The flagellar protein FlgN posed the problem of covering a long helical surface on which nonpolar patches lay among charged and polar side chains. A binder had to bury the former without depriving the latter of water or hydrogen-bond partners. Variants of a 75-residue helical minibinder were each compared with the running best, at first the starting design. All structures and binding effects described here were computed, not measured.

FlgN target sequence: MQELLNIMRQEVELHEQLISQLQKESEGFGRLRGSELLKLQGEKSRCVRATARLERERIQFVEKLADSWNTKSKELTLSVIIDRTEDEFSKPLQQCFERLKSLVAEIRKIADENALQASGRLKSVESSIRFMSQLQNGPPTYSDAGKLQNGTSTMSRTEA

Starting binder sequence: SKEFERKLKELKEEKEKTFKENPFSEKQRELVEEKFNLKEKAIVNKEIIKMYKAKGERLVGPEAAKRILNGEPDD

Backbone model:
Amino acid sequence: MQELLNIMRQEVELHEQLISQLQKESEGFGRLRGSELLKLQGEKSRCVRATARLERERIQFVEKLADSWNTKSKELTLSVIIDRTEDEFSKPLQQCFERLKSLVAEIRKIADENALQASGRLKSVESSIRFMSQLQNGPPTYSDAGKLQNGTSTMSRTEA
Amino acid sequence: SKEFERKLKELKEEKEKTFKENPFSEKQRELVEEKFNLKEKAIVNKEIIKMYKAKGERLVGPEAAKRILNGEPDD
């Protein structure tokens, strides 16, 4: 039981780190640059991977526990574990669960908001690239709207 | 997760190819760099949203609370 509690506490810590990173991203929207931007994106990716590892470890532990209790892991719910476990472990496990529920909801909210902001900025940047390409004396060599195959066409035609 | 890592690798390769093949002006270079940075950000944020939508659905309601320890996926 101490192993399960340690896993869940580490999950809580990683989720708290991820919220902090997402909040920094929201506050610095549009103008984070250089090493700070790279560091923040790397930290988010690391947290995503670490969270997935801990979730797999929790699932494996619950499978082992179910086997030792002669039951199926899908039927070994938090309520069953709490009923069969001393208060030393069941109370902290309940607290971790309630904290995780709150953190998951907040992470989803902030991530959705940040994604909308980034999508809007991306469209603006792509429009600016297109505009600059049109100012550069003819067909663009690169643009967000087209491919490079529209270079020179005065001497030949291509079928679509 | 494997799709996530593949998308990041493909974007890095596309960025390297784009700057190798195109002599951008200084102003164009800044915009194209920002474009790739925003695309990378979108990939990471979409993975976070995907993970946490599934986790959020598992945590809602009494039966969801009973199943959090199994990590049961969303349909």

The first variant, carrying the binder mutations K35F/L59M, was predicted to impair binding. Both sat in helix 2, the main contact helix. K35 had rested on target I129, whereas F35 met target L122 and E126. M59 kept target F97 and K101 but exchanged V104 for L100. The two effects could not be separated here.

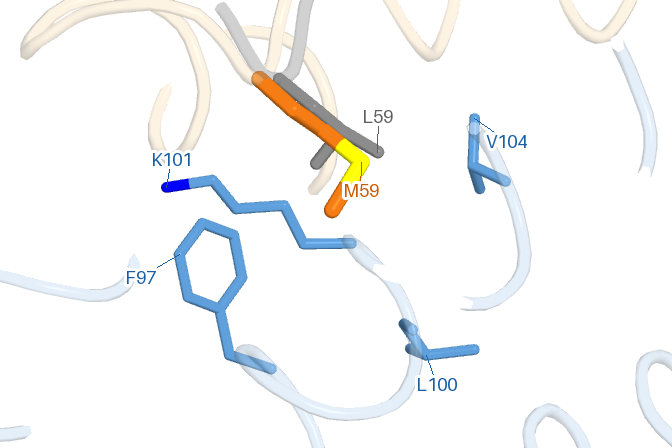
L59M near target F97, L100, K101 and V104, with the old side chain gray, the new one orange and target residues blue. Each close-up shows one of several predicted models, with close polar atoms joined by dashes; the text goes by what most predictions agree on, which may be fewer bonds.

N37V left computed binding about the same. This helix 2 asparagine had lain against target L37, while valine only grazed target L37 and L38. The original contact apparently contributed little.

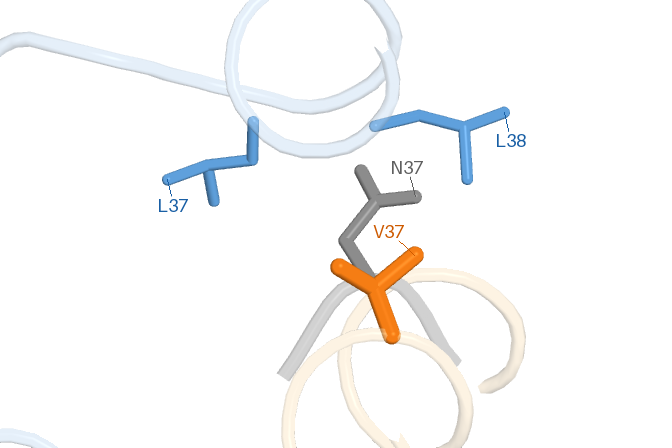
N37V beside target L37 and L38.

Q28F/A65L was computed to be neutral. In helix 2, F28 lost the hydrogen bond to target Q136, kept M132 and added I129. In helix 3, L65 lost alanine's contact with target F97. The binder shifted, and gains and losses elsewhere may have balanced.

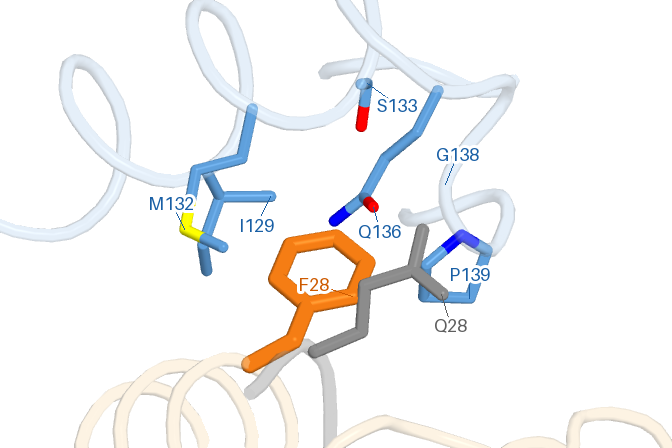
Q28F with target I129, M132, S133 and Q136.

Predicted affinity was lower for Q28E/K35F. E28 stayed on target M132 without the hydrogen bond to Q136, and F35 touched target L122 and E126 as well as I129. Replacing a positive charge with a ring beside that glutamate may have been costly, although the pairing left the cause open.

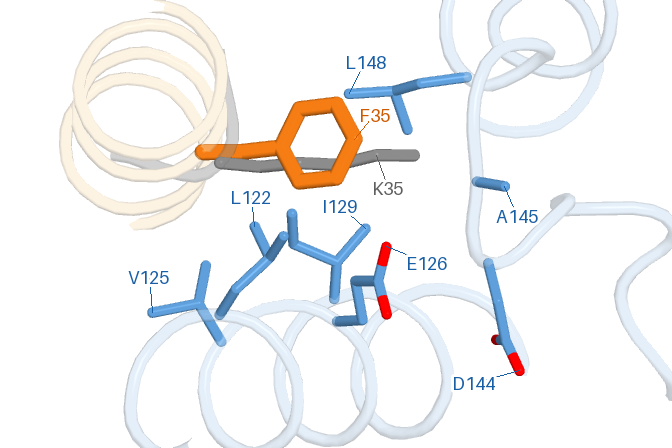
K35F among target L122, V125, E126 and I129.

F24A made no appreciable difference to predicted binding. Neither side chain at this binder loop position had a steady contact with the target, consistent with the ring being dispensable.

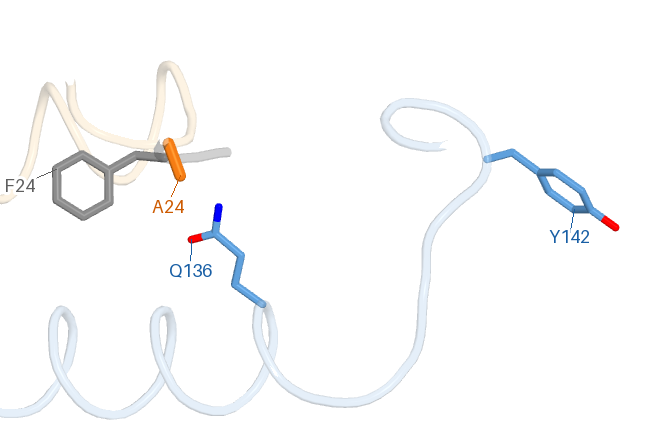
F24A with target Q136 and Y142.

With L59G/L69S, computed binding held roughly level. G59 gave up target F97, K101 and V104, while S69 in helix 3 left target R58, T77, L78 and I81 and merely brushed I59. The binder repositioned, bringing its V60 onto target F97 and its P62 onto target V62, which perhaps compensated.

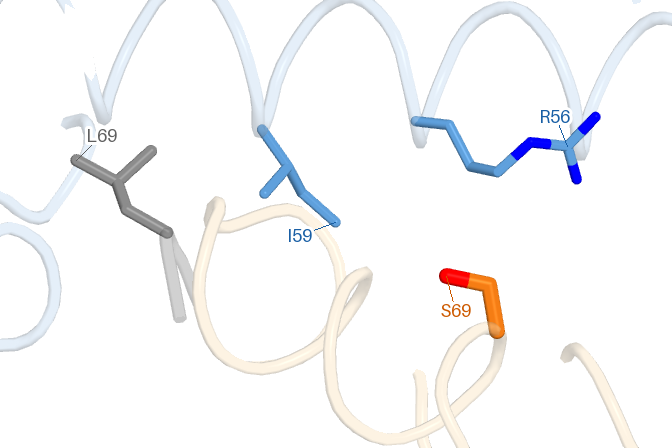
L69S near target R56 and I59, with the old binder laid onto the new pose.

K35Y alone was computed to be unfavorable. Tyrosine kept target I129, added L122, E126, M155 and S156, and hydrogen-bonded to the M155 backbone, so a broader footprint was no guarantee of a gain. Together with both K35F variants, this suggested that flexible, positive lysine suited the surroundings of target E126 better than an aromatic ring.

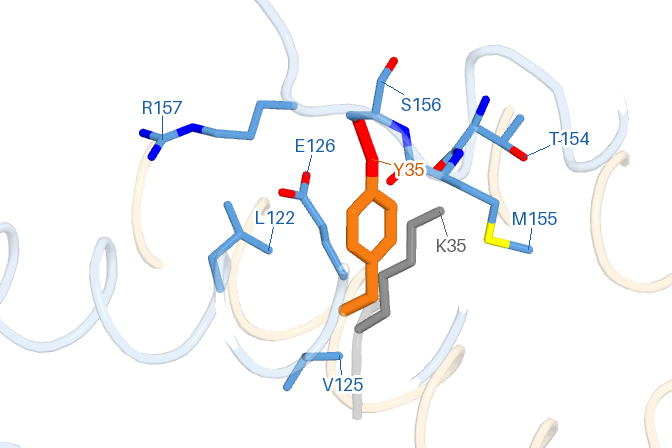
K35Y with target L122, E126, M155 and S156.

K41S/K53E was predicted to improve binding and became the running best. In helix 2, S41 replaced lysine's salt bridge to target E25 with a hydrogen bond and still touched target Q41. Position 53 stayed against target R108, now with an opposite charge in place of a like one. Elsewhere, binder K55 gained a salt bridge to target E11. Relief of repulsion or an easier fit for the small serine could have explained the gain, but neither mutation was tested alone.

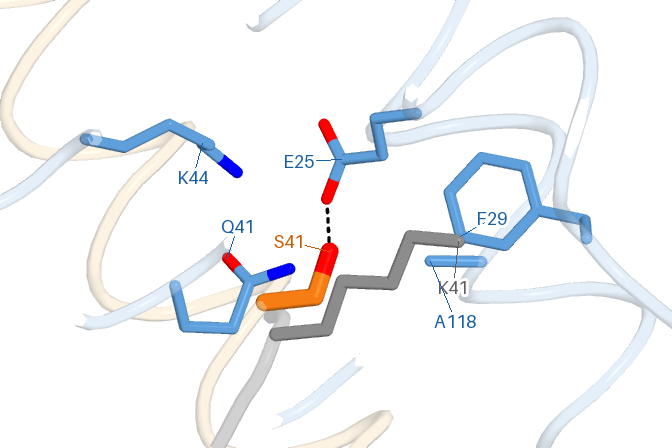
K41S among target E25, F29, Q41 and K44.

On that background, Q28E/N37D left predicted affinity essentially unchanged. E28 preserved both the contact with target M132 and the hydrogen bond to Q136. D37 lost a hydrogen bond to the backbone of target G34 but touched L38 in addition to L37. This tolerance of Q28E hinted that K35F had been the liability in their earlier pairing.

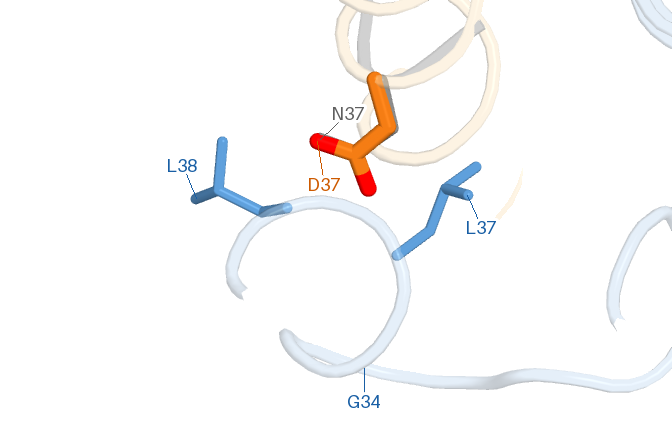
N37D beside target G34, L37 and L38.

Computed binding went up with Y52M, which was carried forward. The helix 2 tyrosine had hydrogen-bonded to target H15 and lain against H15, L18, V104, I107 and R108. Methionine lost that bond and the L18 contact but kept the rest, and binder F4 gained a contact with target V48. A slimmer, flexible side chain may have fitted this largely nonpolar pocket well enough to outweigh the hydrogen bond.

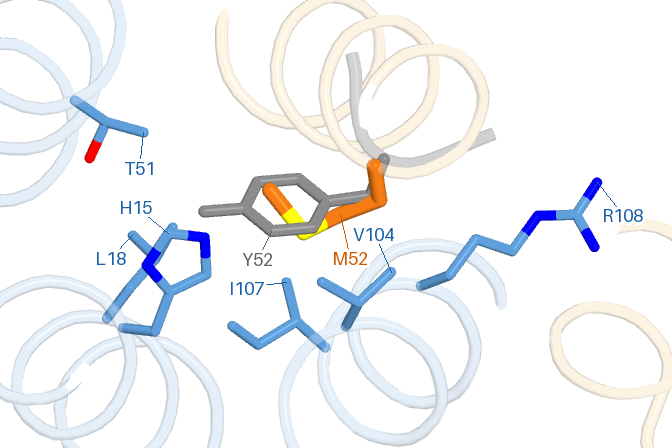
Y52M among target H15, L18, V104, I107 and R108.

F36E was predicted to impair binding. Neither residue at this helix 2 position touched the target consistently, so direct contacts did not explain the result. Binder V32 did lose target I129, possibly reflecting a disturbance within the binder.

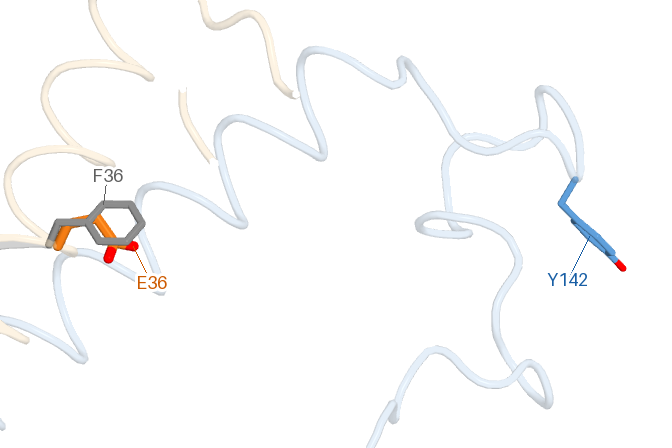
F36E with target Y142.

For Q28L/F36I, computed binding went down. Position 28 moved from target M132 to I129, binder L31 also lost target M132, and position 36 still had no stable target partner. Either mutation could have been responsible, although F36E had already suggested an indirect role for the phenylalanine.

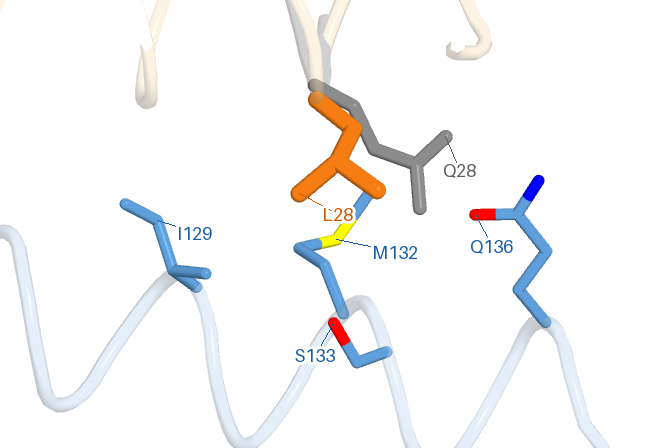
Q28L near target I129, M132, S133 and Q136.

E34Q was computed to be neither favorable nor unfavorable. Glutamine at this helix 2 position kept the contact with target V125 but gave up the salt bridge to R121. Surface ion pairs compete with water, which may have been why this one counted for little.

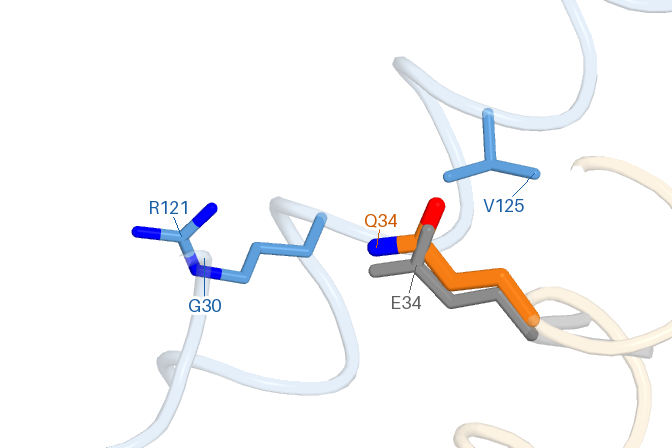
E34Q beside target R121 and V125.

Predicted affinity was higher with A42I/G56A, and both helix 2 mutations joined the running best. A42 had made no lasting target contact, whereas isoleucine reached target A118 and S119. A56, like glycine, only skimmed target V104. Binder L38 also gained target V125, and binder N45 gained target A111 and A115. Added nonpolar burial at 42 and alanine's greater helix propensity at 56 were both plausible contributors.

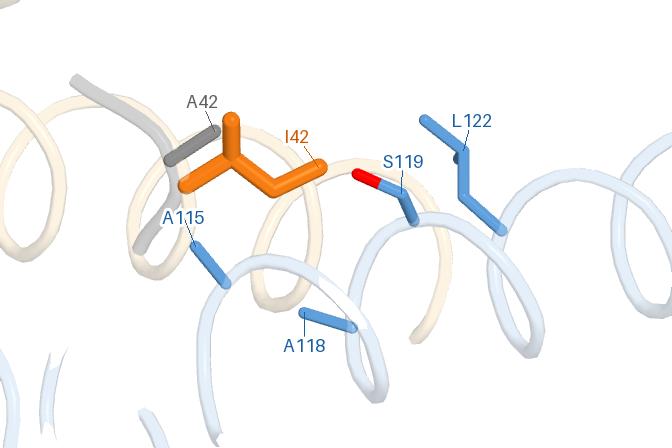
A42I with target A115, A118, S119 and L122.

K55L did not appreciably move computed binding. In helix 2, leucine retained lysine's contacts with target H15, L100 and V104 but lost the salt bridges to E11 and E55. New backbone hydrogen bonds from binder R58 and L59 to target L78 may have offset that loss.

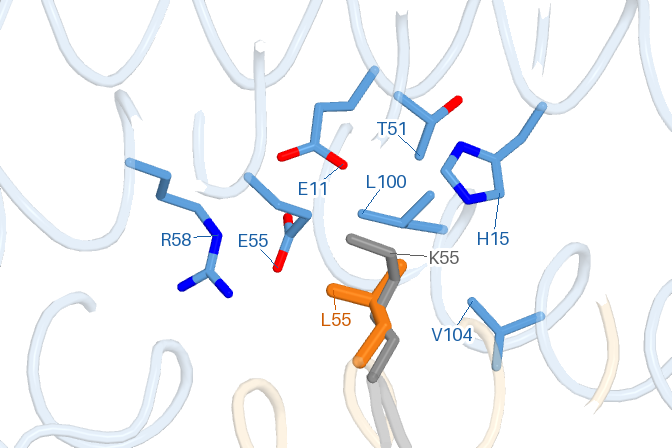
K55L among target E11, H15, E55, L100 and V104.

K15E, in helix 1, was computed to be unfavorable. Neither side chain engaged the target steadily, yet binder F4, L31 and L38 lost their respective contacts with target V48, M132 and V125. The charge reversal presumably acted indirectly, by a route the contacts did not reveal.

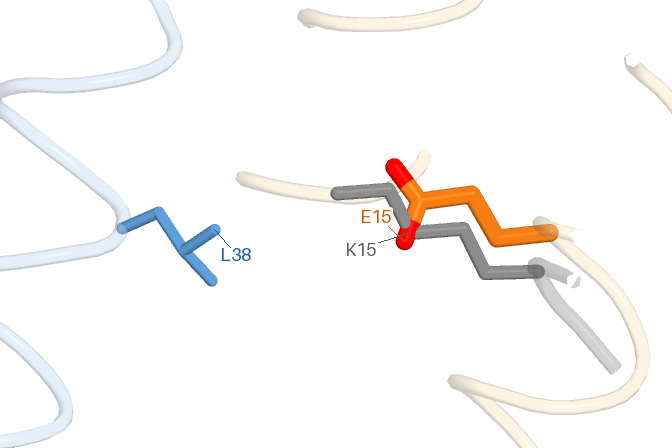
K15E with target L38.

Predicted affinity was about the same after I48A. The helix 2 isoleucine had spanned target L18, L22, V48 and A111, while alanine scarcely reached A111. Binder L59 gained contact with target L78, but the contacts did not clearly explain why so much lost packing was tolerated.

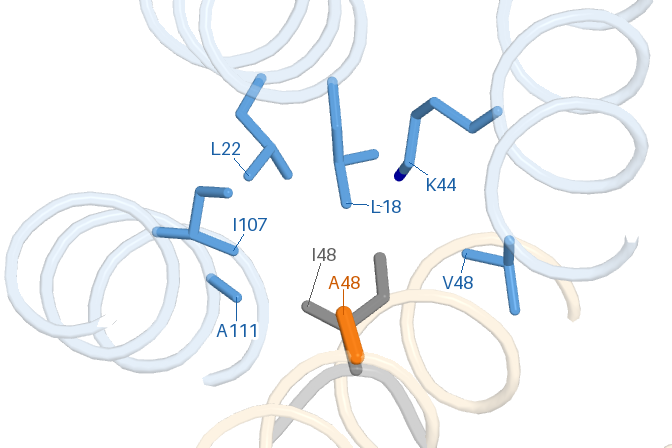
I48A among target L18, L22, V48 and A111.

I49Q was predicted to leave binding much as it was. Glutamine kept this helix 2 position against target A111 and D112, adding hydrogen bonds to D112 and the A111 backbone. Those bonds may only have repaid the cost of taking the amide out of water.

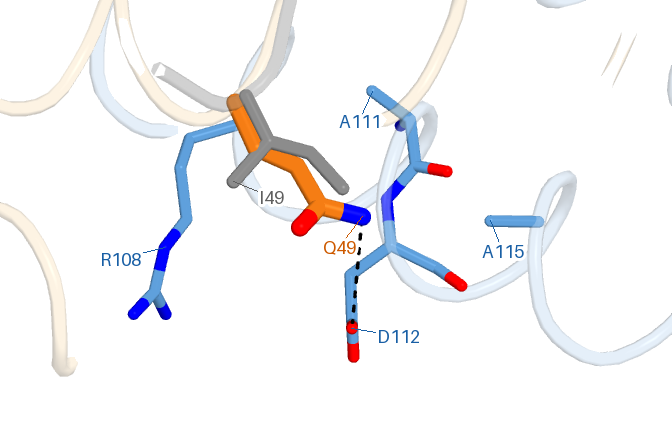
I49Q near target R108, A111, D112 and A115.

The best design overall carried K41S/A42I/Y52M/K53E/G56A. Its predicted binding was far better than that of the starting design, and its interface was modelled with confidence.

Final binder sequence: SKEFERKLKELKEEKEKTFKENPFSEKQRELVEEKFNLKESIIVNKEIIKMMEAKAERLVGPEAAKRILNGEPDD

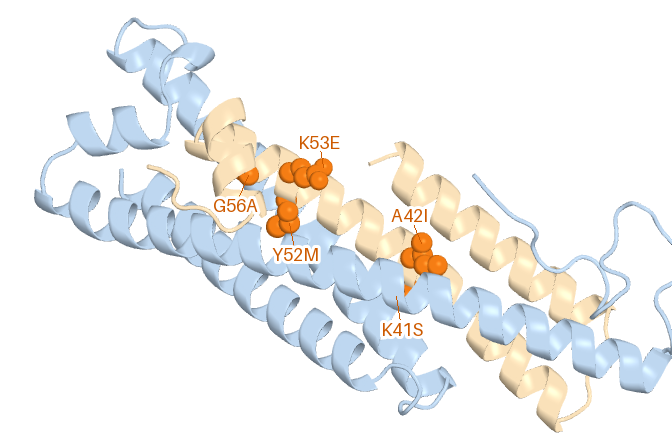
The final complex, with the target pale blue, the binder pale orange and side chains that differ from the start as orange spheres.

Overall, the predictions favored a binder whose helix 2 laid nonpolar side chains along FlgN: L31 on target I129 and M132, L38 on target L122 and V125, I42 on target A118 and S119, and methionine rather than tyrosine at 52, against target H15, V104 and I107. Between these, they favored polar partners matched to the target's charges, with S41 and N45 hydrogen-bonding to target E25 and E53 forming a salt bridge with target R108 in the final model. The support for S41 with E53, and for I42 with A56, applied only to each pair.

The predictions disfavored aromatic residues in place of binder K35, and they favored keeping binder F36 and K15 even though neither held the target directly. They were largely indifferent to the substitutions tried at binder positions 24, 34, 37, 48, 49 and 55, so adding a hydrogen bond or keeping a salt bridge was not, by itself, a reason to expect tighter binding.